# A nanobody against glutathione S-transferase GstB

A histidine at the end of a helix marked the binding site on GstB, a glutathione S-transferase from Hyphomicrobiales. Its ring offered both a flat face for nonpolar contact and nitrogens for hydrogen bonding. All structures and effects on binding described here were computational predictions, and none was measured.

Target sequence: MRRLWGRLNSVNVQKAVWALDEAGLPYERVEAGGAHGVVDDPAYRRLNPNGLVPTLEEDGFVLWESNAILRHIARRAGPLALPADPQGAARIDQWLDWQATSFTPAMRDAFWQLYRAPATERDHAAVQASLARTEPLAAILDAHLKGRDFVVGTSVSIADIALACAAHRWLHLPVERVGRPEMTRWLAGLAGRPAAARALGEPIG

Starting nanobody: QVQLQESGGGLVQAGGSLRLSCAASGNIDSLPIVGWYRQAPGKEREFVAAIPKYEEPAYADSVKGRFTISRDNAKNTVYLQMNSLKPEDTAVYYCASIGVFYWGQGTQVTVSS

The predicted pose of the binder on its target:
């Protein structure tokens, strides 16, 4: 029995949902976090002491951190299997770490101010600083994608999943940005996949 | 909720042109990225073109230079101008919002050799 805890409009829950569906792994998703609550309950905190989503349960095994969940799925044989060669696997790790430590954090203030803060309390300077931090990172990903259908190799990988969920947030912020046509092409190509369409099916929030 | 409706499909000879339209029932400004996908018989649905609200359009390699996507927010409409059509462009063409997926019903394009 596999269970994934988390509201679907969380960028990190979207990563896990997409990877599970892409890998053809059956699971039950249980609403948690945001308006659904649950994450402060003592029972939930015993599963995930951070009080965050997603949390994966799998036959008595419990795992938190969305990119750890992606790596766990990718250790299976199948469509998301890590490359056998160590350098290919290292490139996937490189992009996962970059997504988690650089790309998504850079846009966090813009996202928070535009979607979570009350409009009357919105900090426009924080939005602009966040956009300025994100633009060079978006440029790095866009340049990398020139001539590539996937971030690493010739088929979808967990690097694509993690980065596409972040890029989806970035490209859907209601702000003007420098045009990133390779990122847009790559995201749109991935988003038509059934697993991606299901995972990204709710507005960002 | 936004509804998307495609129009402008039809039968055309190879080398010809068609212009597809995608009309939105709601405010298309609320849709940051709108695009076109297509599905030929017996094949998976594939990406054709996308246009973000504030950014340059993007295209699949198979259509670059032949197809142009454009967006008229005042008319709540996205267009796909298809030039130099080939028999392999034969498919049902779907308009979609990318991200929060609303799909149109599809419009048939048939390119005769």
């Amino acid at each position: 029995m596999r269970r994934l805890w988390g509201r679907l409009n969380s960028v990190n829950v979207q990563k896990a949902v997409w990877a599970l569906d892409e890998a053809g792994l059956p699971y039950e998703r249980v609403e948690a976090g945001g308006a659904h609550g649950v994450v402060d309950d003592p029972a939930y905190r015993r599963l995930n002491p951070n009080g965050l989503v997603p949390t994966l349960e799998e036959d008595g095994f419990v795992l938190w951190e969305s990119n750890a969940i992606l790596r766990h799925i990718a250790r299976r044989a199948g469509p998301l299997a890590l490359p056998a060669d160590p350098q290919g696997a290292a490139r996937i790790d490189q992009w996962l770490d970059w997504q988690a430590t650089s790309f998504t954090p850079a846009m966090r203030d813009a996202f928070w101010q535009l979607y979570r803060a009350p409009a009357t309390e919105r900090d426009h300077a924080a939005v602009q600083a966040s956009l300025a931090r994100t633009e060079p990172l978006a440029a790095i990903l866009d340049a990398h994608l020139k001539g590539r259908d996937f971030v690493v190799g010739t088929s979808v990988s967990i690097a694509d999943i993690a980065l596409a969920c972040a890029a989806h947030r970035w490209l859907h912020l209601p702000v003007e940005r420098v045009g990133r046509p390779e990122m847009t092409r790559w995201l749109a190509g991935l988003a038509g996949r059934p697993a991606a369409a299901r995972a990204l099916g709710e507005p960002i929030g | 909720q936004v509804q998307l409706q495609e129009s402008g499909g039809g039968l055309v000879q190879a080398g010809g042109s068609l212009r597809l339209s995608c009309a939105a029932s709601g405010n298309i400004d609320s849709l940051p990225i709108v695009g076109w996908y297509r599905q030929a018989p017996g094949k998976e649905r594939e990406f054709v073109a996308a246009i973000p609200k504030y950014e340059e359009p993007a295209y699949a390699d198979s259509v670059k230079g032949r197809f142009t996507i454009s967006r008229d927010n005042a008319k709540n409409t996205v267009y796909l101008q298809m030039n130099s059509l080939k028999p392999e462009d034969t498919a049902v063409y779907y308009c979609a919002s990318i991200g929060v997926f609303y799909w149109g019903q599809g419009t048939q394009v048939t390119v005769s050799s």

Residues are numbered sequentially along each chain, without an antibody numbering scheme. The nanobody's CDR1 loop met that histidine, target His172. CDR2 lay along target residues 175 to 185, while CDR3 reached from His172 toward the target's C-terminus. Each variant was built on and compared with the reference, the best design up to that point.

## Y59R

Y59R was expected to leave binding about as it was. Binder Tyr59 in CDR2 only grazed target Arg185, and arginine did the same. The position seemed too peripheral for the added charge to matter, and tyrosine was retained.

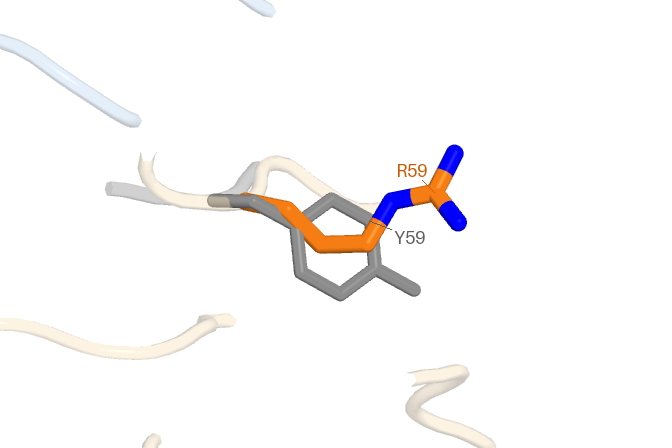
Y59R, with no target residue near enough to draw; close-ups show the old side chain in gray, the new in orange and target residues in blue. These views use one predicted model apiece and draw its polar contacts as dashes; the discussion ignores those that don't recur across predictions.

## I98F+F101L

On this prediction, I98F+F101L would make binding weaker. In CDR3, Ile98 had touched target Ala188 and hydrogen-bonded through its backbone to His172, while Phe101 had rested against Ala191 and Ala197. The variant could not be placed reliably on the target, so its contacts were unknown and neither substitution could be singled out. Both were dropped.

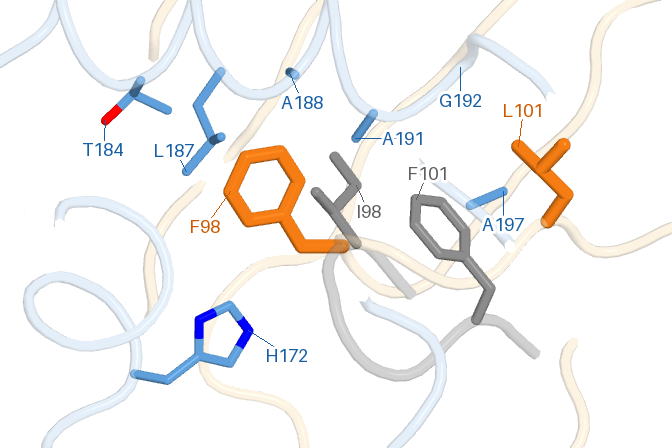
I98F+F101L with target His172, Ala188, Ala191 and Ala197.

## F101N

Were the binder to take on F101N, the predicted result would be improved binding. Asparagine kept the contact with target Ala197 but gave up Ala191. Nearby, the backbone of binder Gly99 gained a hydrogen bond to target His168, while framework Phe47 lost touch with Gly189. A smaller, polar side chain may have let CDR3 settle more favorably. This variant became the reference.

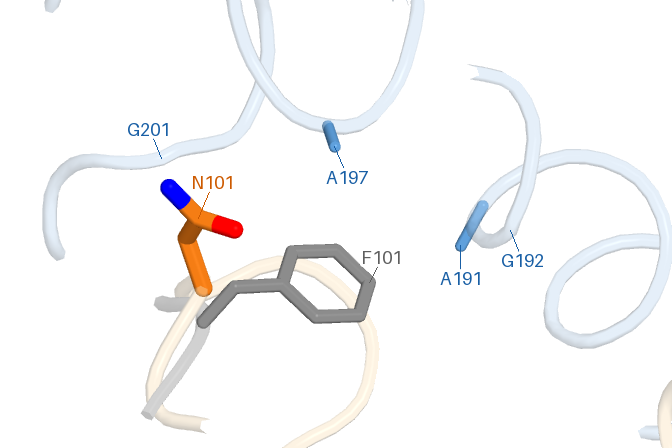
F101N with target Ala191, Gly192, Ala197 and Gly201.

## I33A

I33A was expected to weaken binding greatly. Ile33 in CDR1 had nestled against target Leu171 and His172, and with alanine no dependable complex emerged. A lone methyl group was probably too small to cover these residues. Isoleucine stayed.

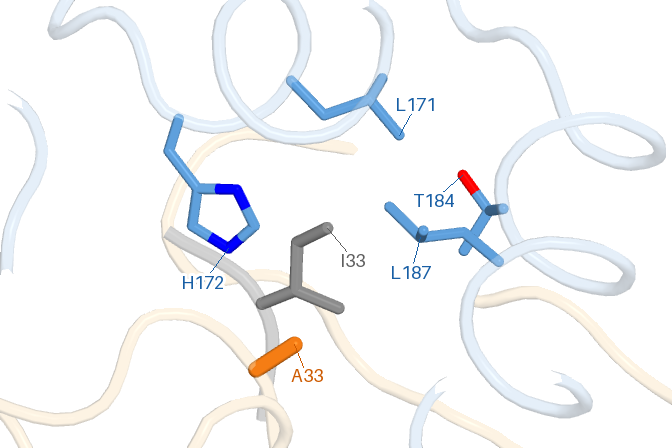
I33A with target Leu171, His172, Thr184 and Leu187.

## I33V

The prediction for I33V was also much weaker binding. Valine preserved the branched, nonpolar character of isoleucine, yet the binder's placement was again uncertain. The fit against target Leu171 and His172 apparently depended on isoleucine's one extra carbon, and the reference stood.

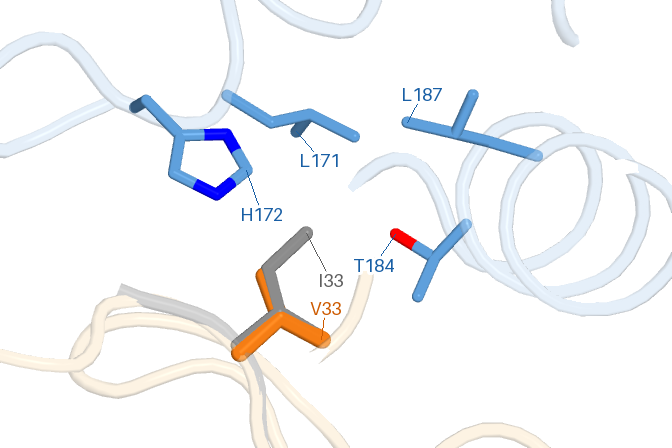
I33V with target Leu171, His172, Thr184 and Leu187.

## N101L

Had the binder taken on N101L, a loss of binding would have been expected. Asn101 had touched target Ala197, whereas leucine found no lasting partner, and the hydrogen bond from binder Gly99 to target His168 disappeared. Since the two side chains are similar in size, polarity or shape seemed to matter here. Asparagine was kept.

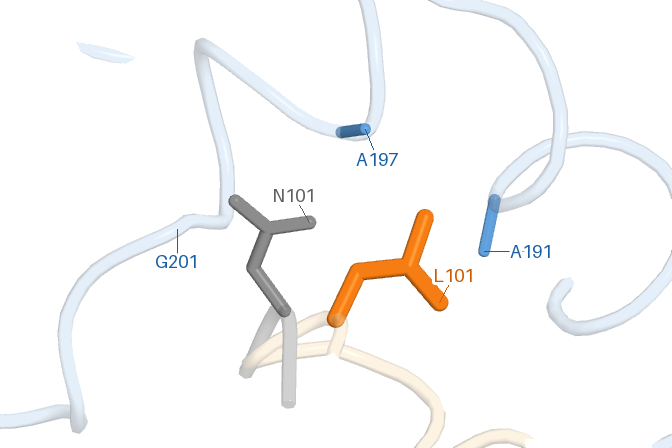
N101L with target Ala191, Ala197 and Gly201.

## N101P

N101P was expected to weaken binding. Proline maintained the contact with target Ala197, and binder Phe47 and Trp103 gained contacts with Gly189 and Gly192, respectively. However, binder Tyr54 parted from target Glu176, and the Gly99 hydrogen bond was again lost. Proline's ring may have constrained CDR3 unfavorably. It was not adopted.

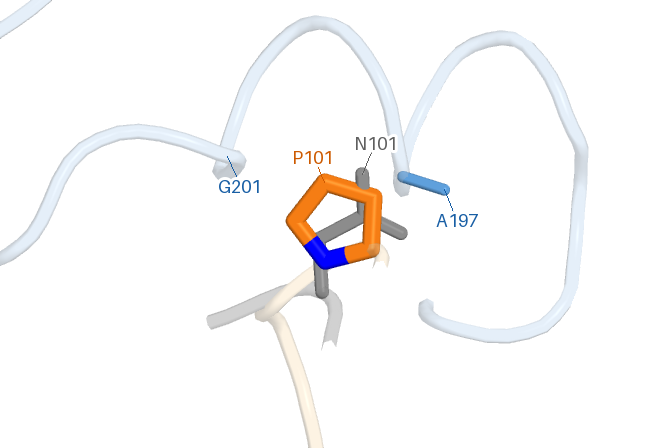
N101P with target Ala197 and Gly201.

## V100G

On this prediction, V100G would make binding stronger. In the reference, Val100 only skimmed target His172, Leu200, Gly201 and Pro203, and glycine remained loosely beside Leu200 and Gly201. No new contact explained the gain, although glycine's backbone freedom may have eased the loop's turn. V100G was carried forward.

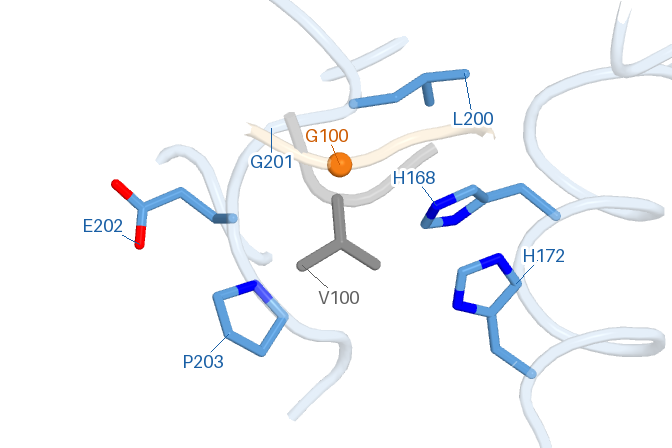
V100G with target His172, Leu200, Gly201 and Pro203.

## G99N

With G99N, the predicted result was a large loss of binding. Gly99 had hydrogen-bonded through its backbone to target His168. Asparagine instead pressed against His168 and His172, and framework Tyr37 lost its contact with Gly192. In this setting, the added side chain may have shifted the binder on the target surface. The reference kept glycine.

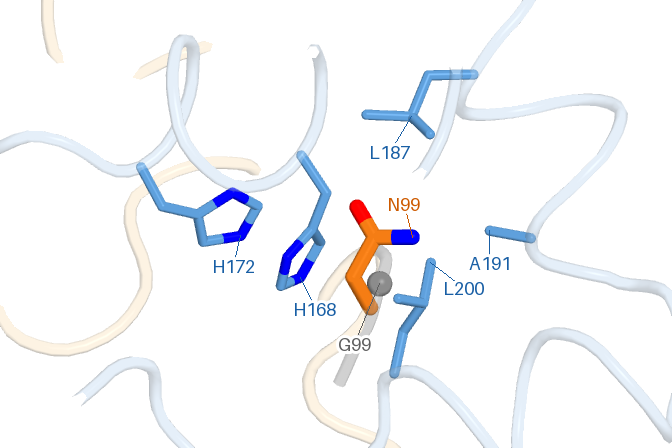
G99N with target His168, His172 and Leu200.

## P32I

P32I was expected to improve binding. Both proline and isoleucine lay against target His172, and the only other difference was that binder Asn101 lost a contact with Gly201. The contacts therefore did not account for the gain, though isoleucine may have covered the histidine ring better. This variant became the reference.

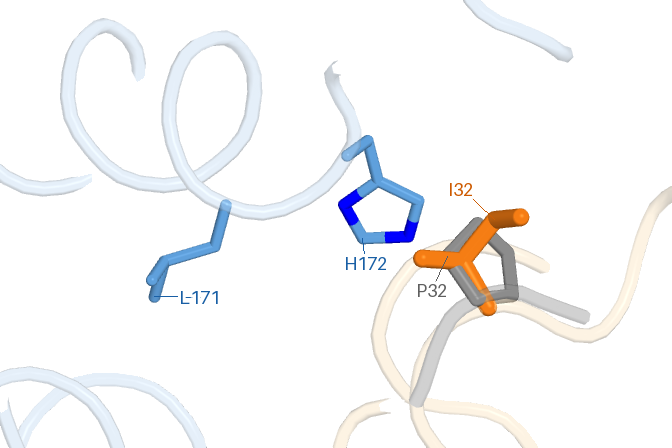
P32I with target Leu171 and His172.

## E56V+N101W

On this prediction, E56V+N101W would make binding weaker. In CDR2, valine touched target Gly179 and Pro181 just as Glu56 had. Tryptophan extended the reach of position 101 from Ala197 to Ala191 and Gly192. Binder Glu55 gained a contact with Leu171, while Tyr37 lost Gly192. The bulky indole may have displaced Tyr37, but the effects of the substitutions could not be separated. Neither was kept.

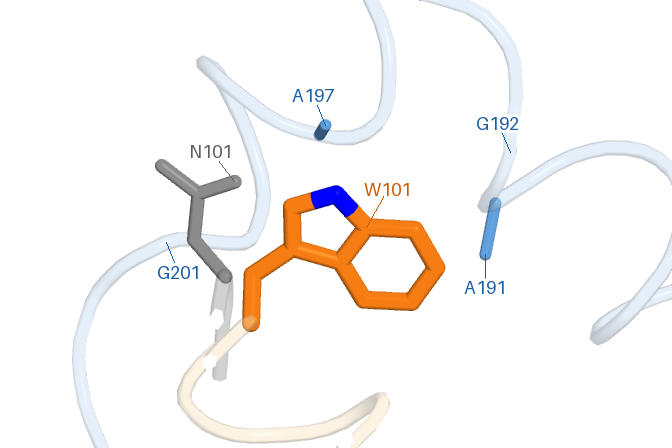
N101W with target Ala191, Gly192, Ala197 and Gly201.

## I33K+G99N

Were the binder to take on I33K+G99N, a severe loss of binding would be expected. Ile33 had covered target Leu171 and His172, while Gly99 now only brushed His168, Leu200 and Gly201. The variant gave no trustworthy complex. Lysine's charge plausibly suited the leucine contact poorly, but G99N had already fared badly alone, so the cause remained open. The reference was unchanged.

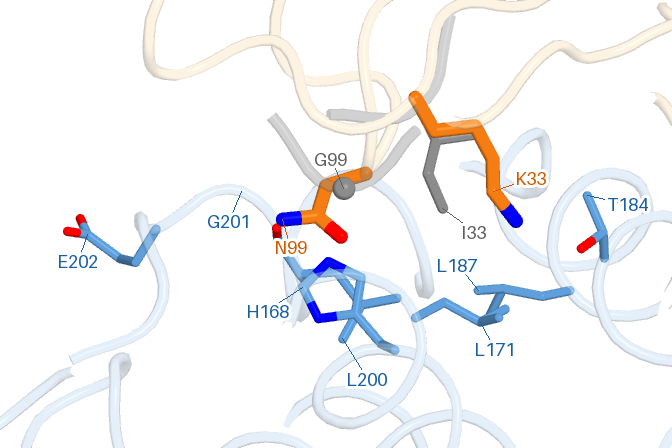
I33K+G99N laid onto the earlier design's pose, with target His168, Leu171, Leu200 and Gly201.

## E55S+G99N

E55S+G99N was expected to improve binding. Glu55 in CDR2 had formed a salt bridge with target Arg177, touched Gly179 and hydrogen-bonded to the backbone of Arg180. Serine merely grazed Arg177 and Gly179.

CDR3, meanwhile, found new partners. Where glycine had made only glancing contacts, Asn99 lay against target His172 and Ile204 and hydrogen-bonded to the Ile204 backbone. Binder Gly100 formed a backbone-to-backbone hydrogen bond with target Gly201. Binder Ile98 exchanged its His172 hydrogen bond and Ala188 contact for a contact with Leu200.

Releasing the salt bridge may have allowed CDR3 to engage the target's tail. However, E55S was never tried alone, and the unfavorable single G99N variant predated P32I, so neither substitution could take sole credit. Both entered the reference.

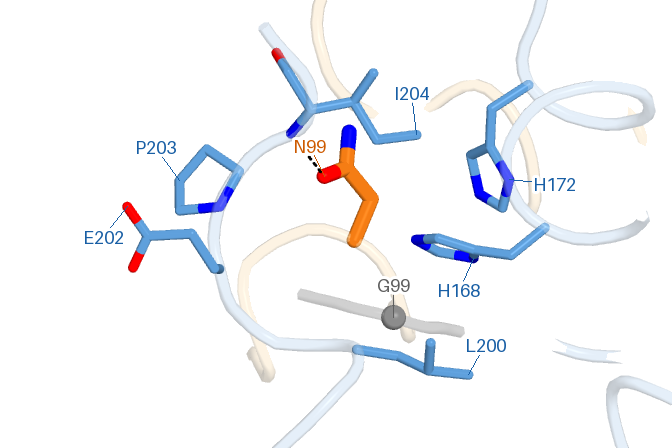
G99N with target His168, His172, Leu200 and Ile204.

## I33E

The prediction for I33E was far weaker binding. With glutamate replacing the isoleucine that met target Leu171 and His172, the model found no convincing placement. Burying a carboxylate beside leucine would probably have carried a high desolvation cost. Isoleucine remained.

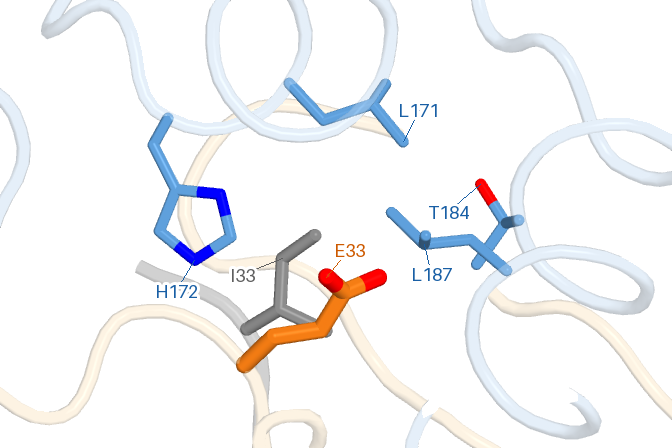
I33E with target Leu171, His172, Thr184 and Leu187.

## I33V

Had the current reference taken on I33V, the expected result would again have been a large loss of binding. This time the contacts could be read: valine still touched target His172 but no longer reached Leu171. Binder Ile98 traded Ala191 and Leu200 for Leu187, and Phe47 lost Gly189. CDR2 gained a backbone hydrogen bond from Tyr54 to target Arg177 and a contact from Glu56 to Gly179. These apparently could not compensate for the shorter side chain, and valine was rejected.

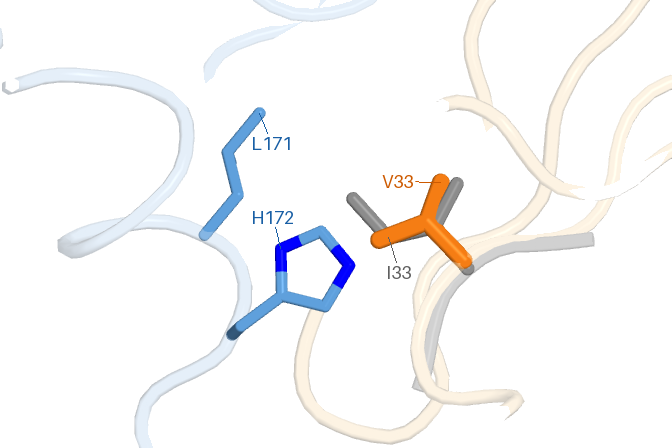
I33V with target Leu171 and His172.

## N99S

N99S was expected to weaken binding. Serine stayed against target His172 but lost both the contact and the hydrogen bond with Ile204. Binder Ile98 moved from Leu200 to Ala188, and binder Lys64 gained a salt bridge with target Glu182. Serine was probably too short to hold the target's tail in this arrangement, and asparagine was retained.

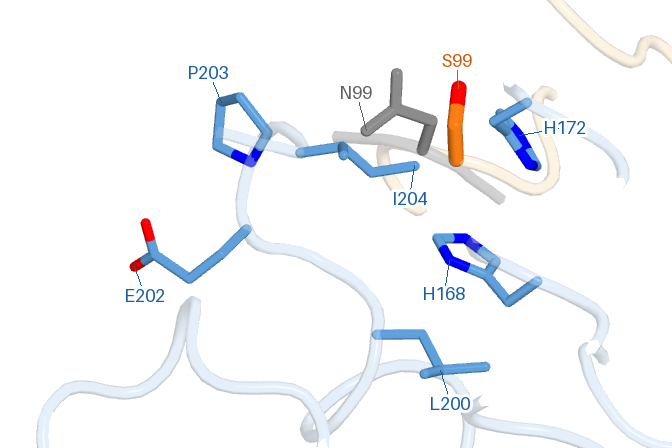
N99S with target His172, Leu200 and Ile204.

## A58P

On this prediction, A58P would make binding much weaker. Ala58 in CDR2 had fitted against target Pro181, Thr184 and Arg185, and proline lost Pro181. In CDR3, Ile98 shifted from target Leu200 to Ala188, Asn99 no longer rested on Ile204, and Gly100 lost its hydrogen bond to Gly201. Proline's rigid ring may have tilted the whole binder. Alanine stayed.

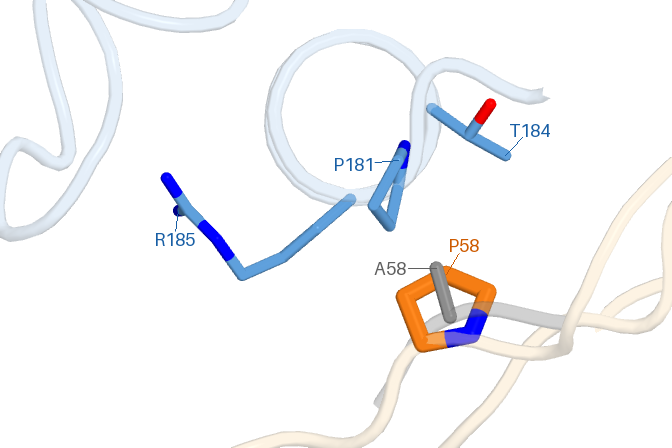
A58P with target Pro181, Thr184 and Arg185.

## The final design

The best design combined P32I+E55S+G99N+V100G+F101N. It was predicted to bind far better than the starting nanobody, and its interface was modelled with confidence.

Final nanobody: QVQLQESGGGLVQAGGSLRLSCAASGNIDSLIIVGWYRQAPGKEREFVAAIPKYSEPAYADSVKGRFTISRDNAKNTVYLQMNSLKPEDTAVYYCASINGNYWGQGTQVTVSS

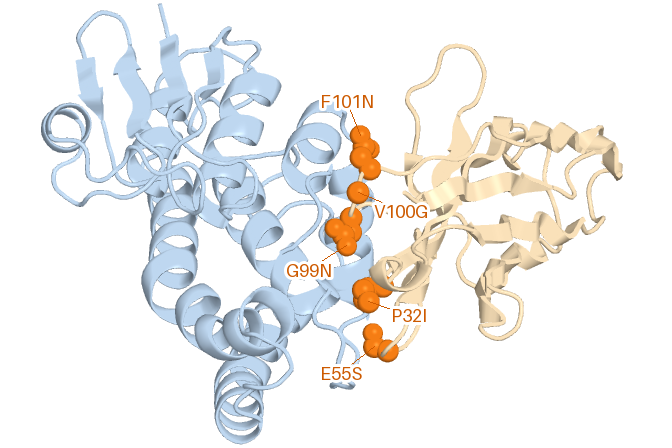
The final complex, with the target in pale blue, the binder in pale orange and side chains that differ from the start as orange spheres.

## What the target favored

The predictions favored nonpolar coverage of target Leu171 and His172. Binder position 33 needed isoleucine, since every smaller or charged replacement fared much worse. Isoleucine was also preferred to proline at position 32, where it finally touched His172 and Pro174.

Along the target helix spanning Pro181 to Gly192, binder Ala58 was strongly preferred to proline. Binder Tyr37, Phe47 and Pro52 also lined this helix, with Tyr37 hydrogen-bonding to the Ala188 backbone, and Tyr54 covered the preceding loop. These four were never varied.

At the target's tail, the predictions favored a compact, largely polar CDR3: Ile98 against Ala191 and Leu200, Asn99 bonding to the Ile204 backbone, Gly100 pairing with Gly201, and Asn101 beside it. Asn99 was favorable only in designs that also carried Ile32 and Ser55, in which the salt bridge to target Arg177 was dispensable. The changes to avoid were shortening or charging position 33, proline at 58, serine in place of Asn99, and nonpolar side chains at 101.